# A nanobody against a VWFA domain from Anisakis simplex

The starting design was a nanobody modelled against a VWFA domain-containing protein from Anisakis simplex. Structures and outcomes throughout were computed, and none was confirmed by experiment. Numbering runs sequentially along each chain, without an antibody scheme.

Target: MVAGECKKTPVDVLFLVDITTDNNKVFEAQQKKIVETIRHLSGSGFVSDARFGIIVFNQRPLLLVPLTSPRAKVLERMITEVAKIKARRNLETSPARAFDLAATHLNAHKRDDAKRLVMLVHNGHSTDLIAETMESR

Starting nanobody: EVQLVESGGGQVETGGSLRLSCQASGSTFSIVIMAWFRQRPGKEREFVATIFIKNGRTTYGSSVKGRFTISRDNAKSTVYLQMNSLKPEDTAVYYCYAFYKLRRSWGQGTQVTVSS

Folding the sequences together gives this model.
Amino acid sequence: MVAGECKKTPVDVLFLVDITTDNNKVFEAQQKKIVETIRHLSGSGFVSDARFGIIVFNQRPLLLVPLTSPRAKVLERMITEVAKIKARRNLETSPARAFDLAATHLNAHKRDDAKRLVMLVHNGHSTDLIAETMESR
Amino acid sequence: EVQLVESGGGQVETGGSLRLSCQASGSTFSIVIMAWFRQRPGKEREFVATIFIKNGRTTYGSSVKGRFTISRDNAKSTVYLQMNSLKPEDTAVYYCYAFYKLRRSWGQGTQVTVSS
Repeated sequence: MVAGECKKTPVDVLFLVDITTDNNKVFEAQQKKIVETIRHLSGSGFVSDARFGIIVFNQRPLLLVPLTSPRAKVLERMITEVAKIKARRNLETSPARAFDLAATHLNAHKRDDAKRLVMLVHNGHSTDLIAETMESR
Repeated sequence: EVQLVESGGGQVETGGSLRLSCQASGSTFSIVIMAWFRQRPGKEREFVATIFIKNGRTTYGSSVKGRFTISRDNAKSTVYLQMNSLKPEDTAVYYCYAFYKLRRSWGQGTQVTVSS
């Protein structure tokens, strides 16, 4: 019996953060957008059990916060992790490697019925290339 | 699901040019990025270039920047790698990569050999 049960959707969100910016103001703006996204999803009435992960990358990706980390579910811990990310002046960036790691990580820790989102955070002047997945099962 | 087929590999002299093609088939409307990687003899597979399919934004590995150009023809679901000023160090198997809907596909690779 499930009478009165609120129907909400679990969400796994993996941020891919390009740290190779040469413009710190742009990078700080991107960090603020990440935090705003986390707050919005965590406070949404239609999202349950959100997990947030972070991959940072230049020429190689690093899984900074796995979705399986206790920090992935704690809003204030995630905000702190985002604030600690430091941009580096690098000439090489490999988004494809970051997407590859994201696919591996999300598929290894897939939750049934969860929506899975990948959000690319550019080192440049435009953002918001979001890779969504359709859950087939 | 997306399948990738590379073509255009071969032998070329140092300083020469070659153009690789990668044709995607299947669920191509869902592709987010396509990329080229290469595996030089005795080395790990390394990043060469990325293109974002919807906006055309590109990135390059430092060893090829300024010499290689990735481009797209969305009507043909094809991505190209124009390789100029080739060096013996560019000798490798070149692999096409696509990311789509949290899945990825790799091509089978095409050999590029740059002779002195």

The nanobody lay across the target helix running from P95 to N107. Its V32, I33, F37, F47, F52 and Y97 gathered around the helix's first turns, while T59 and S62 met the preceding loop and R57 rested on the target's H122. Farther along, CDR3 placed F99 against the target's own F99, paired R104 with the target's D100 and extended L102 toward a neighbouring strand. This design was the first lead.

## CDR2 and CDR1

In round 1, R57K was expected to reduce affinity. The binder's arginine had packed on the target's H122, whereas lysine hydrogen-bonded to the backbone of N123. The charge was conserved, but the new bond apparently did not make up for the flat guanidinium group in this design.

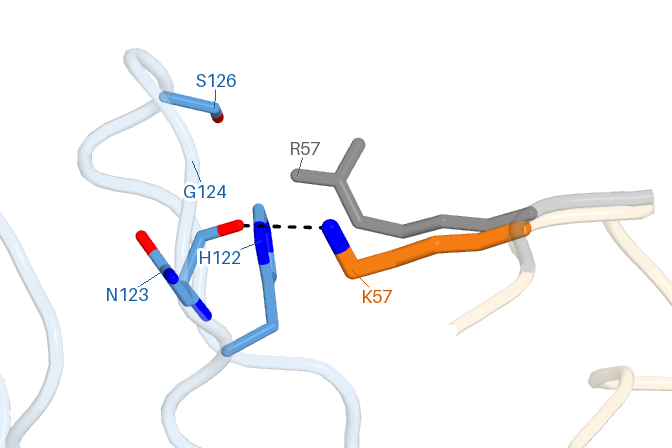
R57K near the target's H122, N123 and G124, with the old side chain gray, the new one orange and target residues blue. These views use one predicted model apiece and draw its polar contacts as dashes; some don't hold up in repeat predictions, and the text doesn't count them.

Round 2 tried I33W in CDR1, and expected affinity fell sharply. Isoleucine had sat against the target's A96 and F99; with tryptophan, no reliable binding arrangement emerged. The indole was probably too bulky for a spot so close to the helix. The starting design remained the current lead.

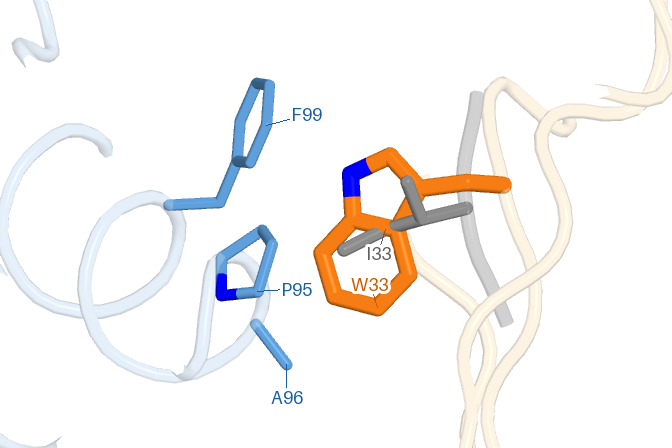
I33W beside the target's P95, A96 and F99.

## CDR3 along the helix and strand

K101G and L102M, combined in round 3, were expected to enhance affinity. The binder's K101 had only grazed the target's T133 and M134, and glycine still brushed M134. At position 102, methionine kept the backbone hydrogen bond to the target's N107 and the packing on R116 and V118, while exchanging L106 and T133 for L117 and M134. Glycine may have eased the loop's turn, or methionine may have fitted the strand well. Both were carried into the current lead.

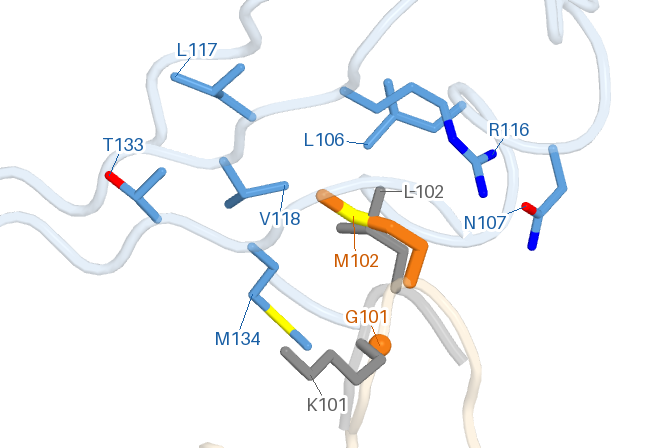
L102M and K101G with the target's L106, N107, R116 to V118, T133 and M134.

A large loss of expected affinity followed Y100K and R104Y in round 4. The binder's Y100 had made no consistent contact, but R104 had formed a salt bridge with the target's D100 and hydrogen bonds to its backbone and to T104. The variant could not be placed with confidence. Losing the charge pair was a plausible cause, although Y100 might also have supported the loop.

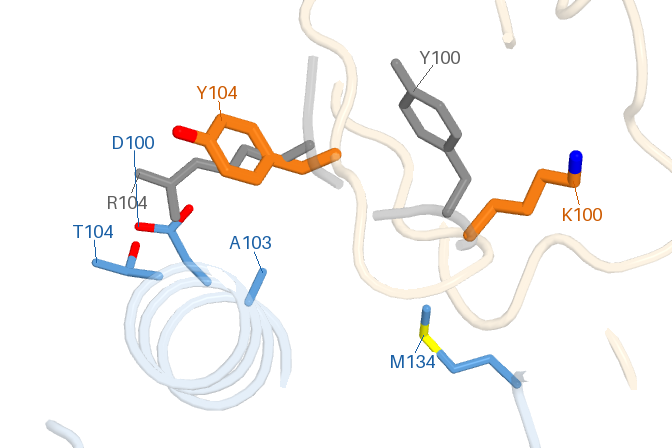
R104Y and Y100K near the target's D100, A103 and T104.

Round 5 paired I33L with M102L and was expected to improve affinity. The binder's L33 touched the same target residues as isoleucine, A96 and F99. The restored L102 packed on the target's A103, L106 and R116 and held its backbone bond to N107, while the binder's R104 added packing on D100. The gain could not be assigned to either substitution, but it showed that methionine was not required at 102. The current lead now differed from the start by I33L and K101G.

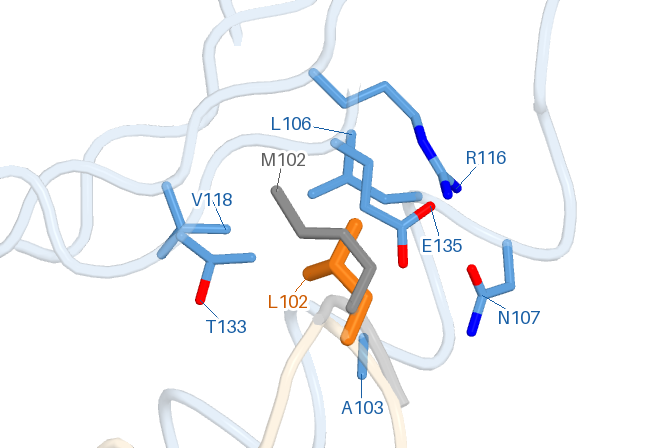
M102L among the target's A103, L106, N107, R116 and V118.

## The hydrophobic patch around the target's F99

In round 6, F52N with R57Y was expected to reduce affinity greatly. The binder's F52 had covered the target's P95, F99 and L120; asparagine left that patch and only skimmed H122. Tyrosine at 57 packed on the target's H122 and H125, where arginine had by then only a faint contact, and the binder's V32 reached I130. These additions probably could not offset the uncovered nonpolar surface.

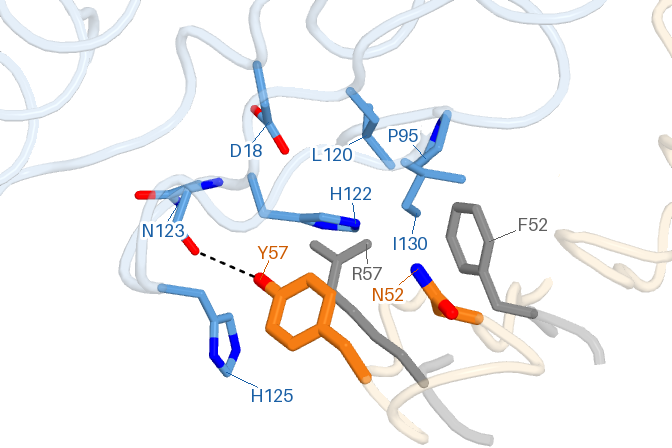
F52N and R57Y with the target's P95, L120, H122, H125 and I130.

Expected affinity rose with F99W, the sole substitution of round 7. Tryptophan kept the phenylalanine's packing on the target's F99 and A103, extended to V118 and hydrogen-bonded to the backbone of the target's F99. Elsewhere, the binder's R57 gained a hydrogen bond to N123, and R104 lost its packing on D100. The indole seemed to suit this site by offering both a broader face and an NH donor. W99 joined the current lead.

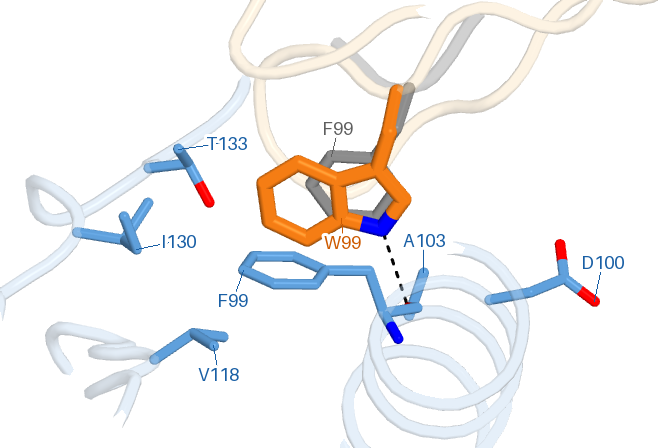
F99W against the target's F99, D100, A103 and V118.

Round 8 introduced F52M and R104S, which were expected to weaken binding severely. The binder's F52 had lain on the target's P95, F99 and L120, and R104 had engaged D100, A103 and T104. The variant had no dependable modelled position. Methionine lacks a flat ring and serine is short and uncharged, so either could have been responsible.

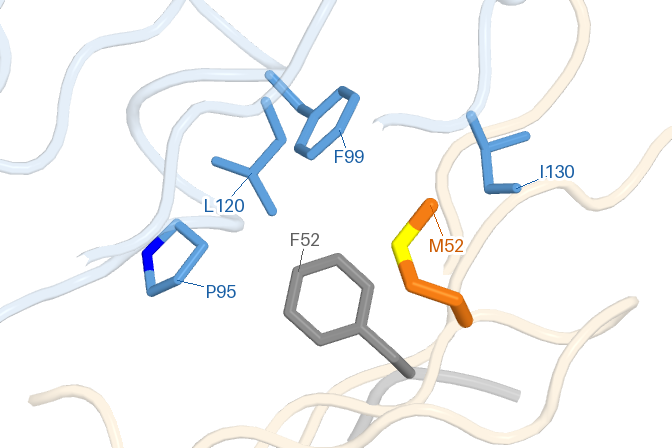
F52M near the target's P95, F99, L120 and I130.

For F52L and T59L in round 9, the expectation was likewise much lower affinity. In the current lead, these CDR2 residues shared the target's P95, with T59 also touching T93. No trustworthy complex was obtained with the leucines. Since the binder's R104 was intact, changes in CDR2 alone were enough for such a loss, perhaps because this surface needed a particular shape as well as nonpolar character.

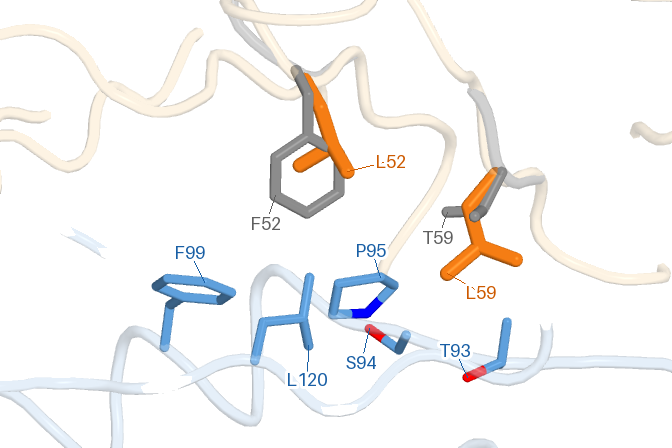
F52L and T59L, laid onto the earlier design's pose, with the target's T93 to P95, F99 and L120.

L33M and W99F together, in round 10, were expected to cut affinity substantially. Methionine retained the contacts with the target's A96 and F99, and the binder's Y97 shifted its packing from D100 to A96. Phenylalanine at 99 gave up V118 and the backbone hydrogen bond. That reversal of round 7 probably contributed, leaving the effect of methionine unresolved.

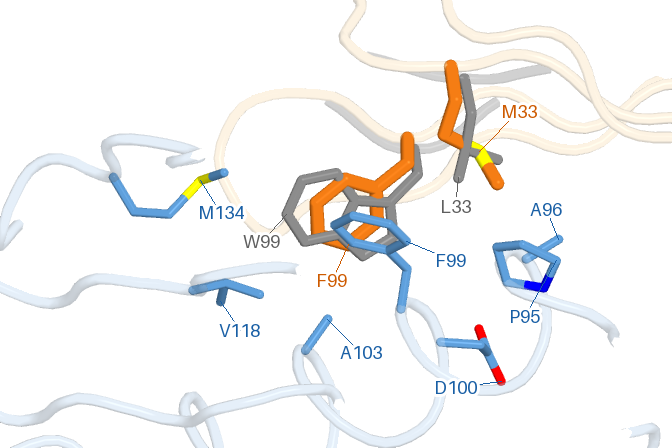
W99F and L33M with the target's A96, F99, A103 and V118.

## Contacts with the target's D100 and flanking loops

Round 11 combined T59I with R104G, and expected affinity dropped steeply. The binder's T59 had packed on the target's T93 and P95, while R104 had supplied the salt bridge to D100 and nearby hydrogen bonds. The binding arrangement became uncertain. Glycine could replace none of the arginine's side-chain chemistry, though the larger residue at 59 may also have interfered.

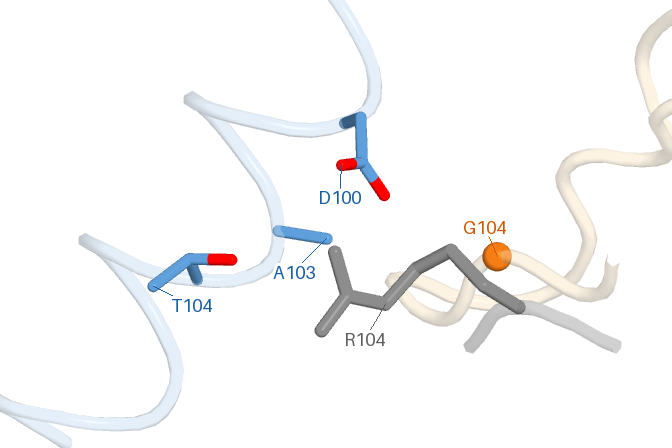
R104G beside the target's D100, A103 and T104.

R57K, tried on the current lead in round 12, was expected to leave affinity essentially unchanged. Arginine had packed on the target's H122 and hydrogen-bonded to N123; lysine made only glancing contact with those residues and G124. The contacts did not explain why this cost less than in round 1, though the improved interface may have depended less on this position. R57 was retained.

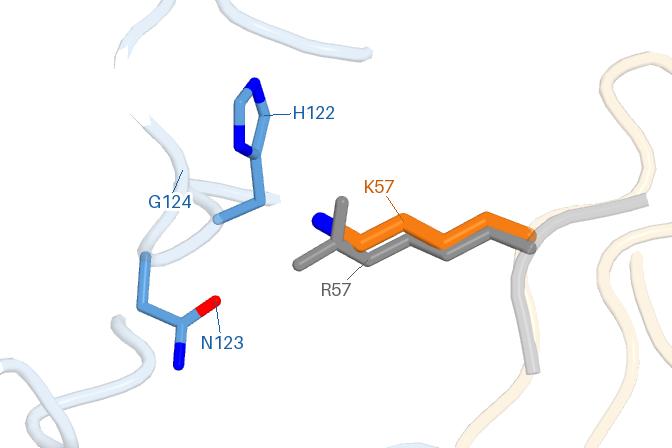
R57K alongside the target's H122, N123 and G124.

In round 13, A35E and Y97N were expected to reduce affinity markedly. The binder's A35 had lightly touched the target's A96, and Y97 had both packed on D100 and hydrogen-bonded to it. The variant yielded no convincing complex. Glutamate may have brought bulk and charge into a tight space, and asparagine may have been too short to reach D100.

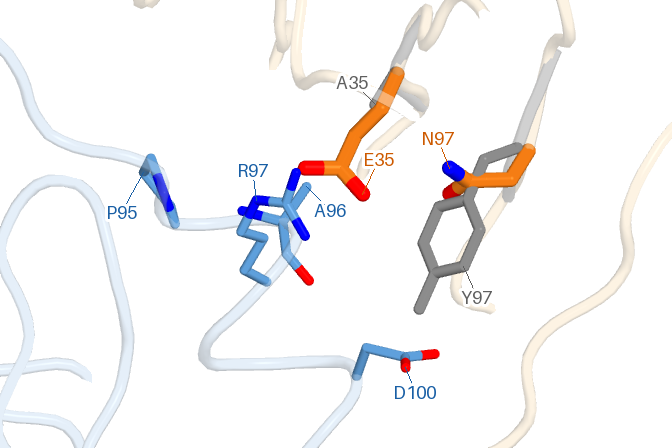
Y97N and A35E, laid onto the earlier design's pose, near the target's A96, R97 and D100.

## The binder's face over the helix

Round 14 brought W99F and G101S, with a large expected decline in affinity. Phenylalanine again lacked the contact with the target's V118 and the bond to its F99 backbone. Serine brushed the target's M134, where glycine had brushed T133 and E135. The binder's R57 also lost its bond to N123 and R104 its packing on A103, while Y97 gained contact with A96. The result agreed with a preference for tryptophan at 99, but did not separate out the effect of serine.

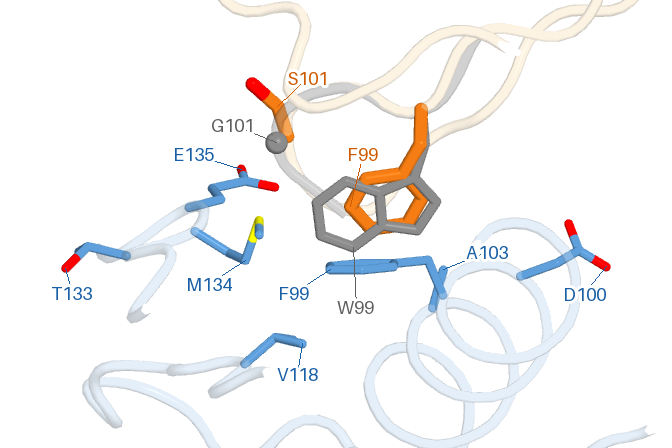
W99F and G101S with the target's F99, A103, V118 and T133 to E135.

F52G and G101N, in round 15, were expected to diminish affinity drastically. Glycine removed the ring that had covered the target's P95, F99 and L120, while asparagine added a side chain near T133 and E135, where contact had been slight. No settled placement was found. The missing ring was the likelier cause, although asparagine could have altered the CDR3 turn.

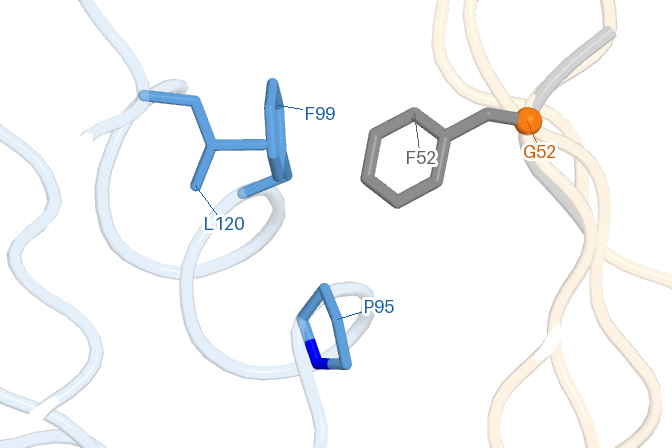
F52G, laid onto the earlier design's pose, by the target's P95, F99 and L120.

With A35L and Y97H in round 16, affinity was expected to be far lower. The binder's A35 had sat at the edge of the target's A96 and Y97 against D100, but the variant's position could not be modelled reliably. As in round 13, position 35 grew while 97 lost the reach of tyrosine, so crowding and a lost hydrogen bond were both possible explanations.

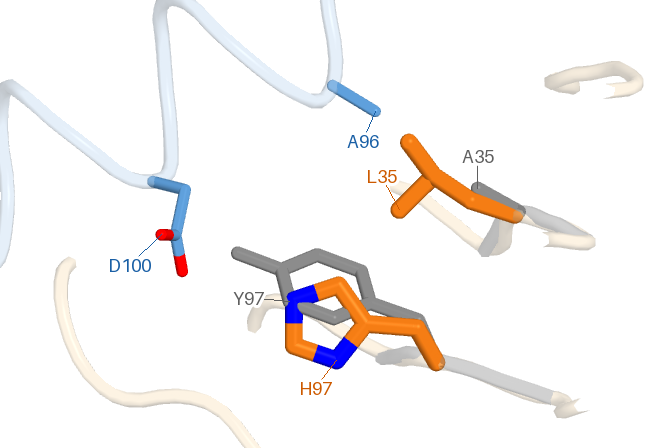
Y97H and A35L, laid onto the earlier design's pose, with the target's A96 and D100.

## What the target wanted from a binder

The best design was the lead from round 7, carrying I33L, F99W and K101G. Its interface was modelled with confidence, and its expected affinity was far above that of the start.

Final nanobody: EVQLVESGGGQVETGGSLRLSCQASGSTFSIVLMAWFRQRPGKEREFVATIFIKNGRTTYGSSVKGRFTISRDNAKSTVYLQMNSLKPEDTAVYYCYAWYGLRRSWGQGTQVTVSS

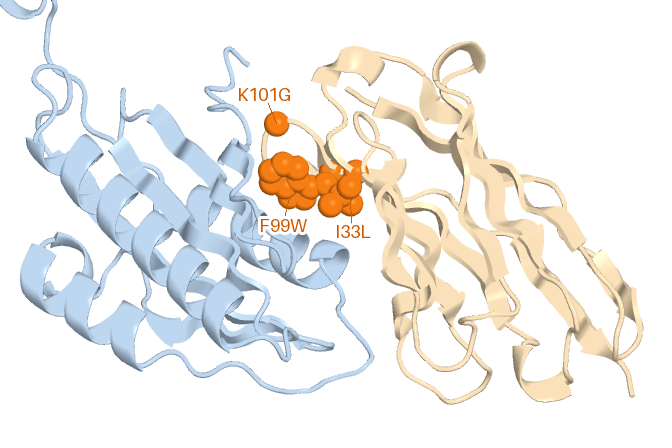
The whole final complex, with the target pale blue, the binder pale orange and side chains that differ from the start as orange spheres.

The predictions favored aromatic cover for the patch around the target's F99. The clearest case was tryptophan at binder position 99, which reached V118 and donated a hydrogen bond to the helix backbone. They also favored F52 over the target's P95 and L120, and the binder's R104 and Y97 to meet D100 with a positive charge and a hydroxyl group. Every variant that replaced one of these three fared much worse, though always with a second substitution present.

Around that core, the favored binder had a medium aliphatic residue at 33, leucine at 102, threonine at 59 and small residues at 35 and 101. Its framework residues F37, R45, F47 and S62 held the start of the helix and the preceding loop, but were never varied. Arginine was the safer choice at 57, although lysine was tolerated in the improved design. The predictions argued against tryptophan at 33 and, less directly, against enlarging A35, removing the ring at 52 or leaving the target's D100 without its partners.